# Reshaping a minibinder against a bacterial Hpt domain

The starting design was a 71-residue minibinder, two helices joined by a loop, set against a bacterial Hpt domain-containing protein. All structures and binding effects described here were computed rather than measured.

Target sequence: MDLKELGENLGLELDEFVEIVKLFVSTADSDIEKIKNAIWKKDAESASEAAHSLKGSAGNLGFMEMSDIALNAEKNASDNNLTGFEDVTKILTEKLNEVKSLLQKL

Starting binder: DEEEEEEEIRRVIRRLRRLIRRLEYLLDEAGRDPRRYPMLRNLLQYLRRILRKIRKRVDAAEEEEEEEEED

On the binder's first helix, Leu16, Leu19, Leu23 and Leu26 lay along a surface formed by target Leu23, Ile20, Glu16, Leu12 and Gly11. Beside them, binder Arg18 and Arg22 made salt bridges with target Glu19 and Glu16, respectively. The binder's Arg36, in the loop, and Met39 and Leu40, on the second helix, gathered around target Leu10. Farther along, binder Leu43 and Leu47 met target Ile20, and binder Tyr46 rested on target Ser57.

## E3A

The first swap replaced Glu3, near the binder's N-terminus, which had no lasting contact with the target. Computed binding was essentially unchanged. Alanine made no contact either, and the starting design was retained.

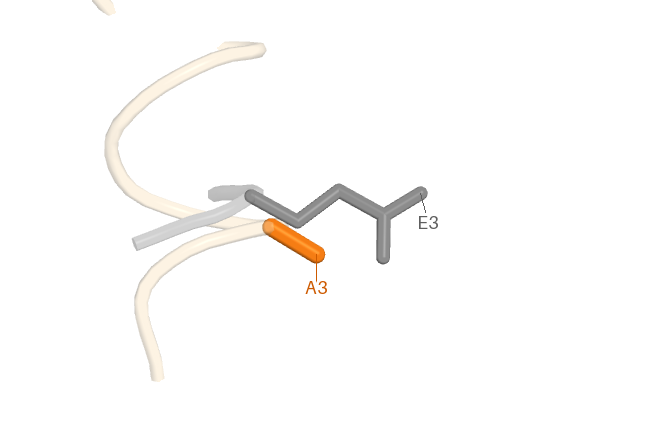
E3A, with the old side chain gray and the new one orange; target residues, blue in other close-ups, are too distant to appear. Only one of the repeated predictions is pictured each time, with dashes for its possible hydrogen bonds; the description keeps to bonds found in a majority of the models.

## Y46F and R49D

On the binder's second helix, Tyr46 touched target Ser57, while Arg49 had no steady partner. With both swapped, computed binding went up sharply, and this variant became the best design so far.

Phe46 settled among target Ile20, Leu23, Phe24, Ser57, Asn60 and Leu61, whereas Asp49 only grazed target Asn60. Binder Met39, Asn42 and Leu43 picked up target Leu61, Asn60 and Phe17, respectively, while binder Leu16 eased away from target Leu23. Shedding the hydroxyl probably let the ring enter a largely nonpolar pocket, although neither swap was tested alone. Both were carried forward.

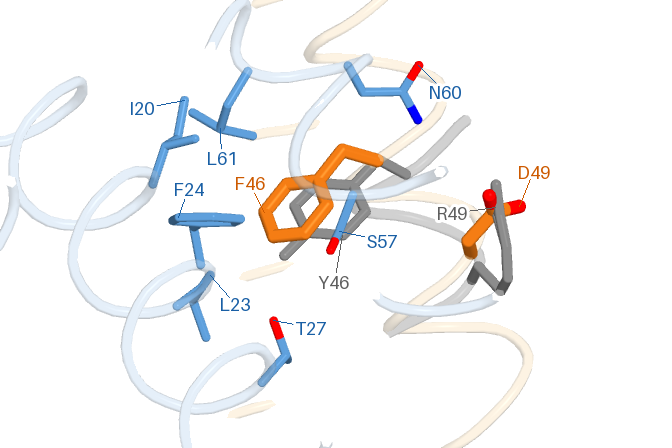
Y46F and R49D with target Ile20, Leu23, Phe24, Thr27, Ser57, Asn60 and Leu61.

## L40R

Binder Leu40, early in the second helix, lay against target Leu10. Arginine here was predicted to be very harmful. It still touched that leucine and hydrogen-bonded to its backbone, but binder Arg36 lost its own bond there, and binder Leu43 lost target Phe17. The two arginines may have competed for one site.

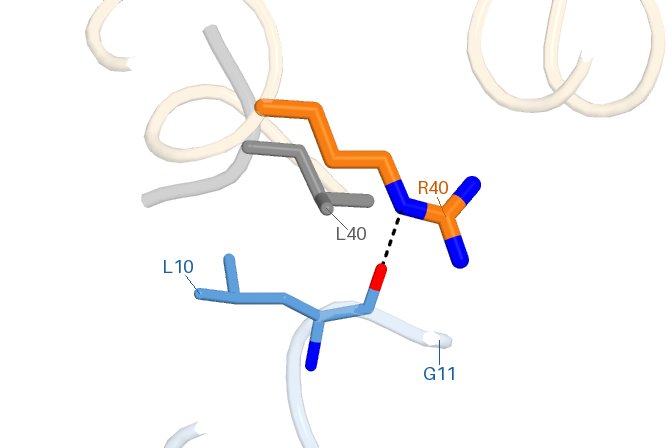
L40R beside target Leu10 and Gly11.

## L16G

Leu16, on the binder's first helix, now only brushed target Leu23. When it became glycine, computed binding went down steeply. Gly16 had no steady contact, but so small a loss hardly explains the result. Glycine's flexibility may have destabilized the helix.

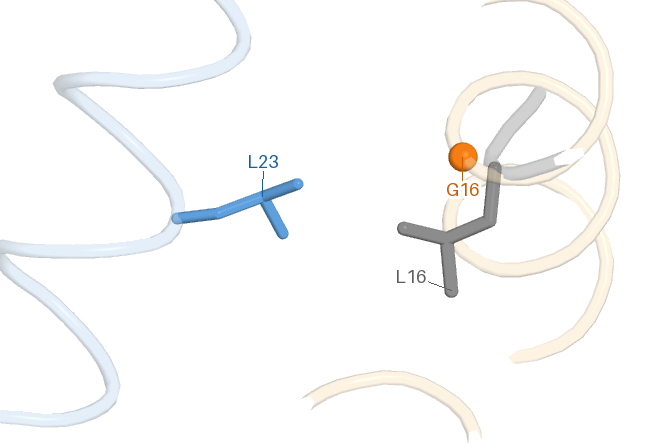
L16G beside target Leu23.

## E63A

Glu63 sat far along the binder's second helix, without a partner on the target. Swapping it for alanine was predicted to be harmless but brought no gain, so it was not kept. Ala63 likewise stayed clear of the interface.

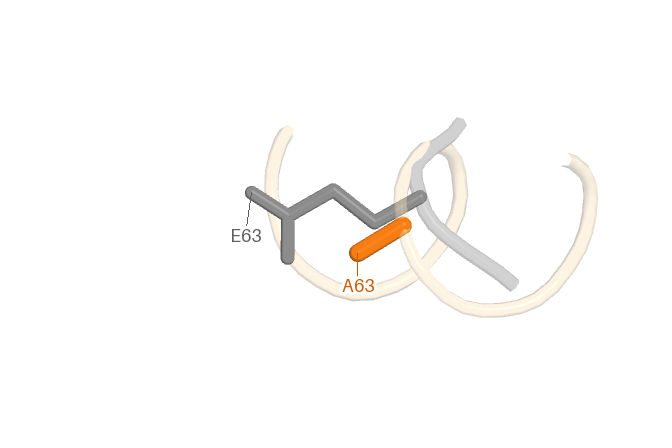
E63A, with no target residue near enough to be drawn.

## Q45M

Binder Gln45, on the second helix, skimmed target Asn60. Methionine left computed binding about where it was, and glutamine stayed. The new side chain touched the same asparagine just as lightly, suggesting that this edge position offered little surface to bury.

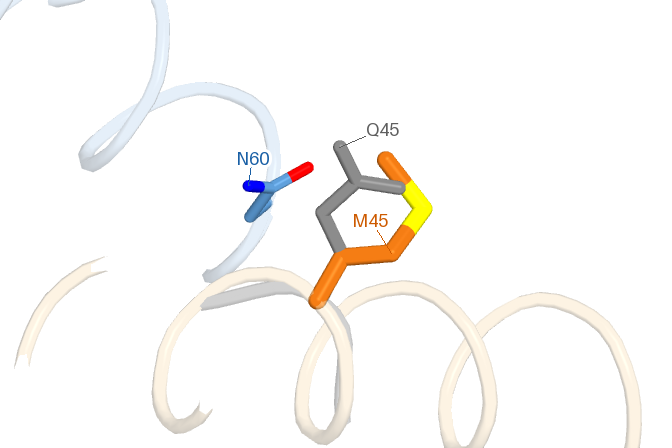
Q45M beside target Asn60.

## R15Y and L43M

Arg15, on the binder's first helix, formed a salt bridge with target Glu19, and Leu43, on the second, contacted target Phe17, Ile20 and Leu61. The double variant was predicted to bind worse than the best design so far.

Tyr15 leaned on target Glu19 without pairing charges. Met43 added target Leu10 and Leu12, while binder Phe46 lost target Asn60. Either the missing salt bridge or methionine's flexibility could be responsible; a wider reach did not ensure a better prediction.

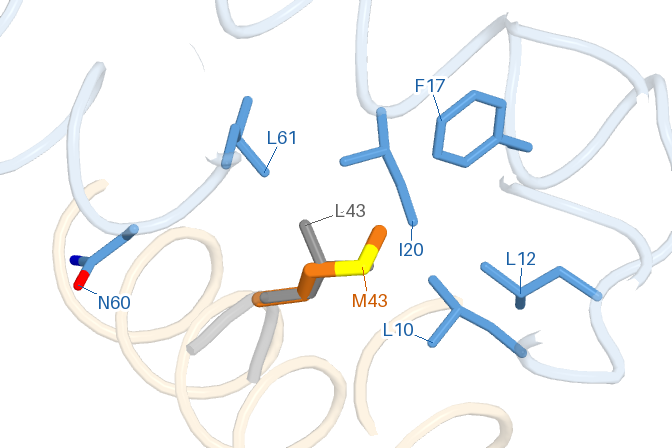
L43M among target Leu10, Leu12, Phe17, Ile20, Asn60 and Leu61.

## F46H and I50L

Binder Phe46 occupied the pocket around target Phe24 and Leu61, and binder Ile50, one turn along, lightly touched target Leu23 and Thr27. Together the swaps drove computed binding far down. The variant could not be placed reliably on the target, so its contacts are unknown. A polar histidine plausibly suited the pocket poorly, though Leu50 may have contributed.

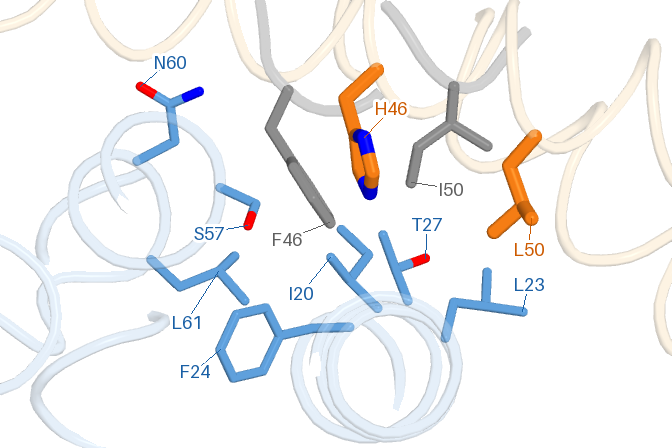
F46H and I50L with target Ile20, Leu23, Phe24, Thr27, Ser57, Asn60 and Leu61.

## R22H and M39F

Binder Arg22 paired with target Glu16 and hydrogen-bonded to the backbone of target Gly11, while binder Met39 spanned target Leu10 and Leu61. This combination was predicted to be harmful.

His22 hydrogen-bonded to target Glu16 but gave up the salt bridge and the backbone bond. Phe39 kept methionine's partners and added target Leu6 and Phe17. The lost charge pair may have outweighed that packing, or the rigid ring may have fitted awkwardly.

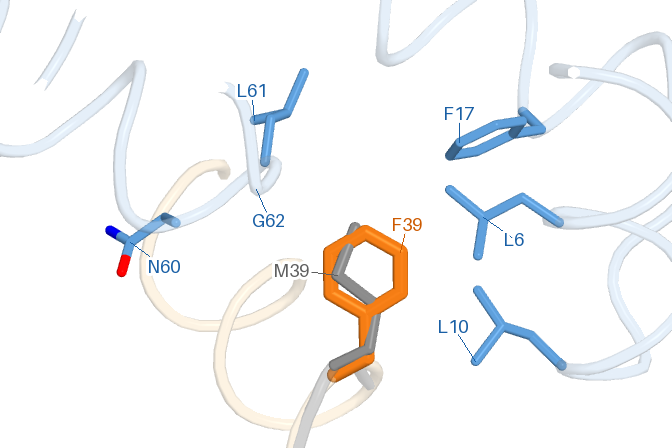
M39F among target Leu6, Leu10, Phe17, Asn60, Leu61 and Gly62.

## M39L and L43A

These second-helix neighbors both touched target Leu61, with Met39 also reaching target Leu10, and Leu43 target Phe17 and Ile20. Computed binding held about level, and the pair was not adopted.

Leu39 turned to target Met1, Leu6 and Asn9, and Ala43 met target Leu10. Binder Arg35 and Arg36 gained hydrogen bonds to target Asn9, while binder Arg22 and Leu26 let go of target Gly11, and binder Phe46 of target Asn60. The interface seems to have shifted, with gains offsetting losses.

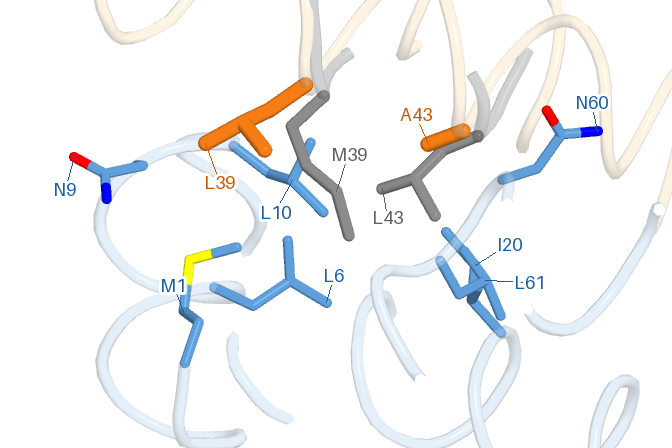
M39L and L43A with target Met1, Leu6, Asn9, Leu10, Ile20, Asn60 and Leu61.

## L40M and I50A

Binder Leu40 rested on target Leu10, and binder Ile50 grazed target Leu23 and Thr27. The variant was predicted to bind much worse. Met40 kept its partner, and Ala50 still brushed target Leu23. Binder Leu26 lost target Gly11, while binder Arg36 gained a bond to the backbone of target Asn9. These modest changes do not account for so large a drop.

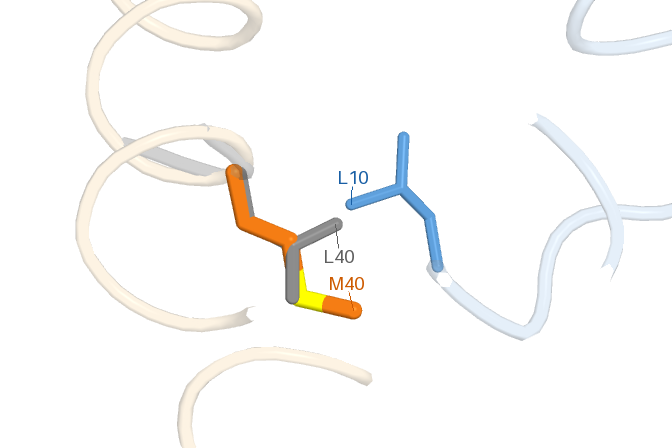
L40M beside target Leu10.

## R22Y and L43E

Binder Arg22 held target Glu16 and Gly11, and binder Leu43 faced target Phe17, Ile20 and Leu61. Swapping both was predicted to be severely harmful, and no dependable bound arrangement emerged. Burying glutamate among nonpolar side chains would probably be costly, and tyrosine could not replace arginine's charge.

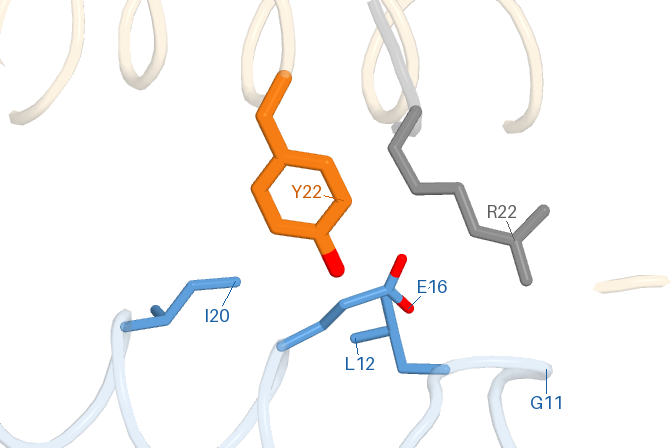
R22Y, with the variant laid onto the earlier design's pose, near target Gly11, Leu12, Glu16 and Ile20.

## L23R and D49M

The binder's Leu23, on the first helix, pressed against target Leu12, while its Asp49 just reached target Asn60. Computed binding went down a long way, and the binder's placement became uncertain. A charge forced against a hydrophobic patch is a likely cause, though Met49 cannot be cleared.

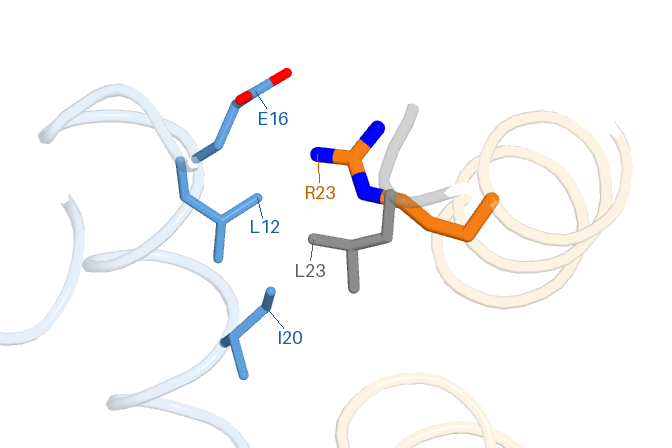
L23R near target Leu12, Glu16 and Ile20.

## R22K

Here binder Arg22, the partner of target Glu16 and Gly11, was swapped alone. Lysine was predicted to be harmless, with no advantage to carry forward. It kept the packing and salt bridge with target Glu16 but lost the bond to the Gly11 backbone, suggesting that this bond was dispensable while the charge pair remained.

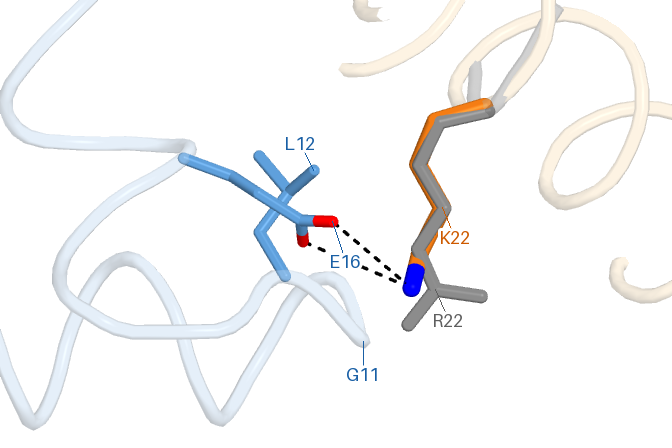
R22K with target Gly11, Leu12 and Glu16.

## L26I and L40H

Binder Leu26, late in the first helix, covered target Gly11 and Leu12, and binder Leu40 touched target Leu10. With both replaced, computed binding went down.

Ile26 kept only target Leu12. His40 behaved much as arginine had, bonding to the backbone of target Leu10 while binder Arg36 lost that bond and binder Leu43 lost target Phe17. The repeated pattern hints that a hydrogen-bond donor at position 40 disturbs its neighbors, although Ile26 may share the blame.

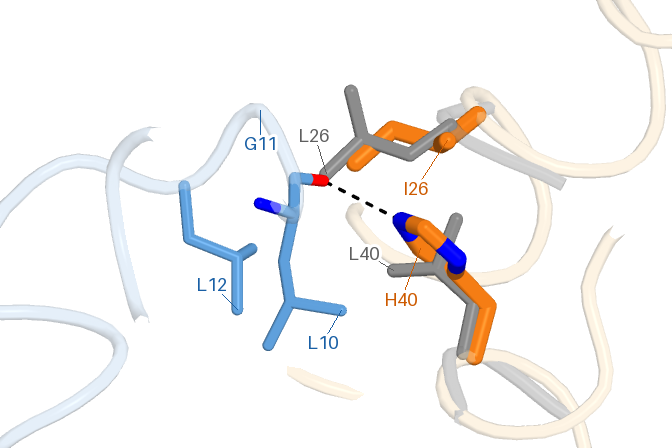
L26I and L40H with target Leu10, Gly11 and Leu12.

## F46W

Binder Phe46 nestled among target Ile20, Leu23, Phe24, Ser57, Asn60 and Leu61. The tryptophan variant was predicted to bind worse. Its ring gained target Thr27 but left Ile20, Asn60 and Leu61, and binder Met39, Asn42 and Leu43 lost the contacts they had gained earlier. Tryptophan was probably too bulky to sit as phenylalanine had.

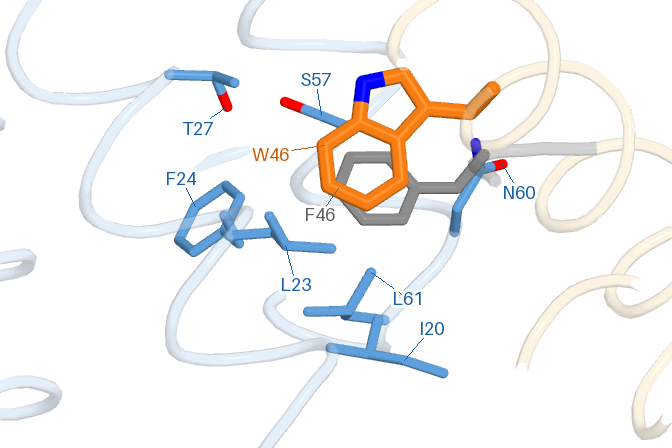
F46W among target Ile20, Leu23, Phe24, Thr27, Ser57, Asn60 and Leu61.

## L23A and F46Y

This variant shortened binder Leu23, which touched target Leu12, and restored tyrosine in place of the pocket-filling Phe46. It was predicted to bind far worse.

Ala23 no longer reached the target. Tyr46 hydrogen-bonded to target Thr27 and rested on Ser57, without phenylalanine's hydrophobic contacts. Binder Arg36, Met39 and Asn42 also lost interactions. This fits the idea that the hydroxyl keeps the ring out of the pocket, though the missing leucine may also have mattered.

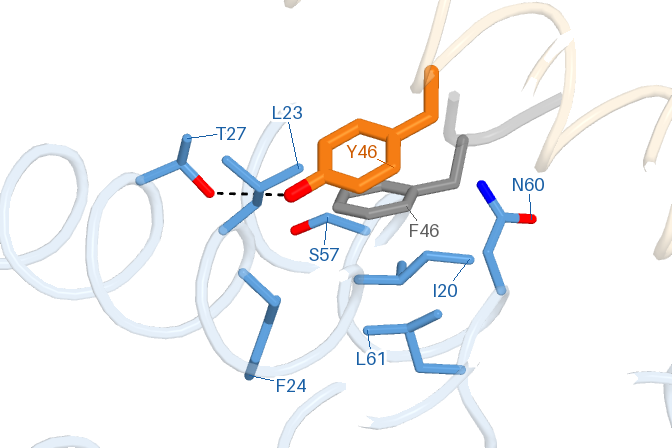
F46Y with target Ile20, Leu23, Phe24, Thr27, Ser57, Asn60 and Leu61.

## R15Q

Binder Arg15 made a salt bridge from the first helix to target Glu19. Glutamine was predicted to be helpful, and the variant became the best design so far.

Gln15 hydrogen-bonded to target Glu19 and lay against target Leu23, while binder Arg18 recovered the salt bridge to Glu19 seen in the starting design. A neutral side chain may have ended a competition between neighboring arginines while adding some packing.

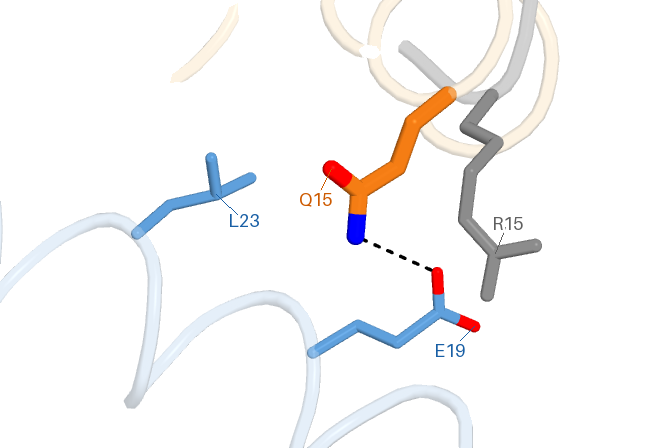
R15Q with target Glu19 and Leu23.

## The final design and what the target favors

The best design overall carried R15Q, Y46F and R49D. It was predicted to bind far better than the start, with a confidently modelled interface.

Final binder: DEEEEEEEIRRVIRQLRRLIRRLEYLLDEAGRDPRRYPMLRNLLQFLRDILRKIRKRVDAAEEEEEEEEED

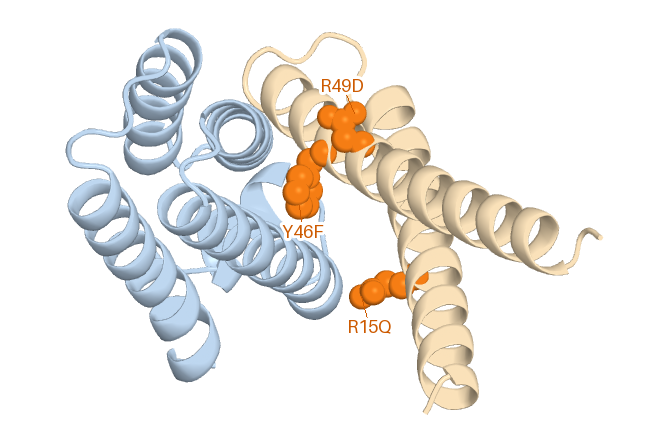
The final complex, with the target pale blue, the binder pale orange and the side chains that differ from the start as orange spheres.

The predictions favor phenylalanine at binder position 46, in the pocket lined by target Ile20, Leu23, Phe24 and Leu61. Tryptophan fared worse, as did pairs of swaps containing histidine or tyrosine there. Nonpolar side chains at binder positions 19, 23, 26, 39, 40, 43 and 47 covered target Leu10, Leu12, Ile20 and Leu61, with some freedom when 39 and 43 changed together.

Around that core, the predictions favor arginine or lysine at binder position 22 for target Glu16, binder Gln15 with Arg18 for target Glu19, and binder Arg36 left free to reach the backbone of target Leu10. They argue against glycine at binder position 16 and arginine at 40 and, less certainly because the swaps were paired, against charges at 23 and 43 or alanine at 23 and 50. The swaps tried at the binder's peripheral positions 3, 45 and 63 made no appreciable difference.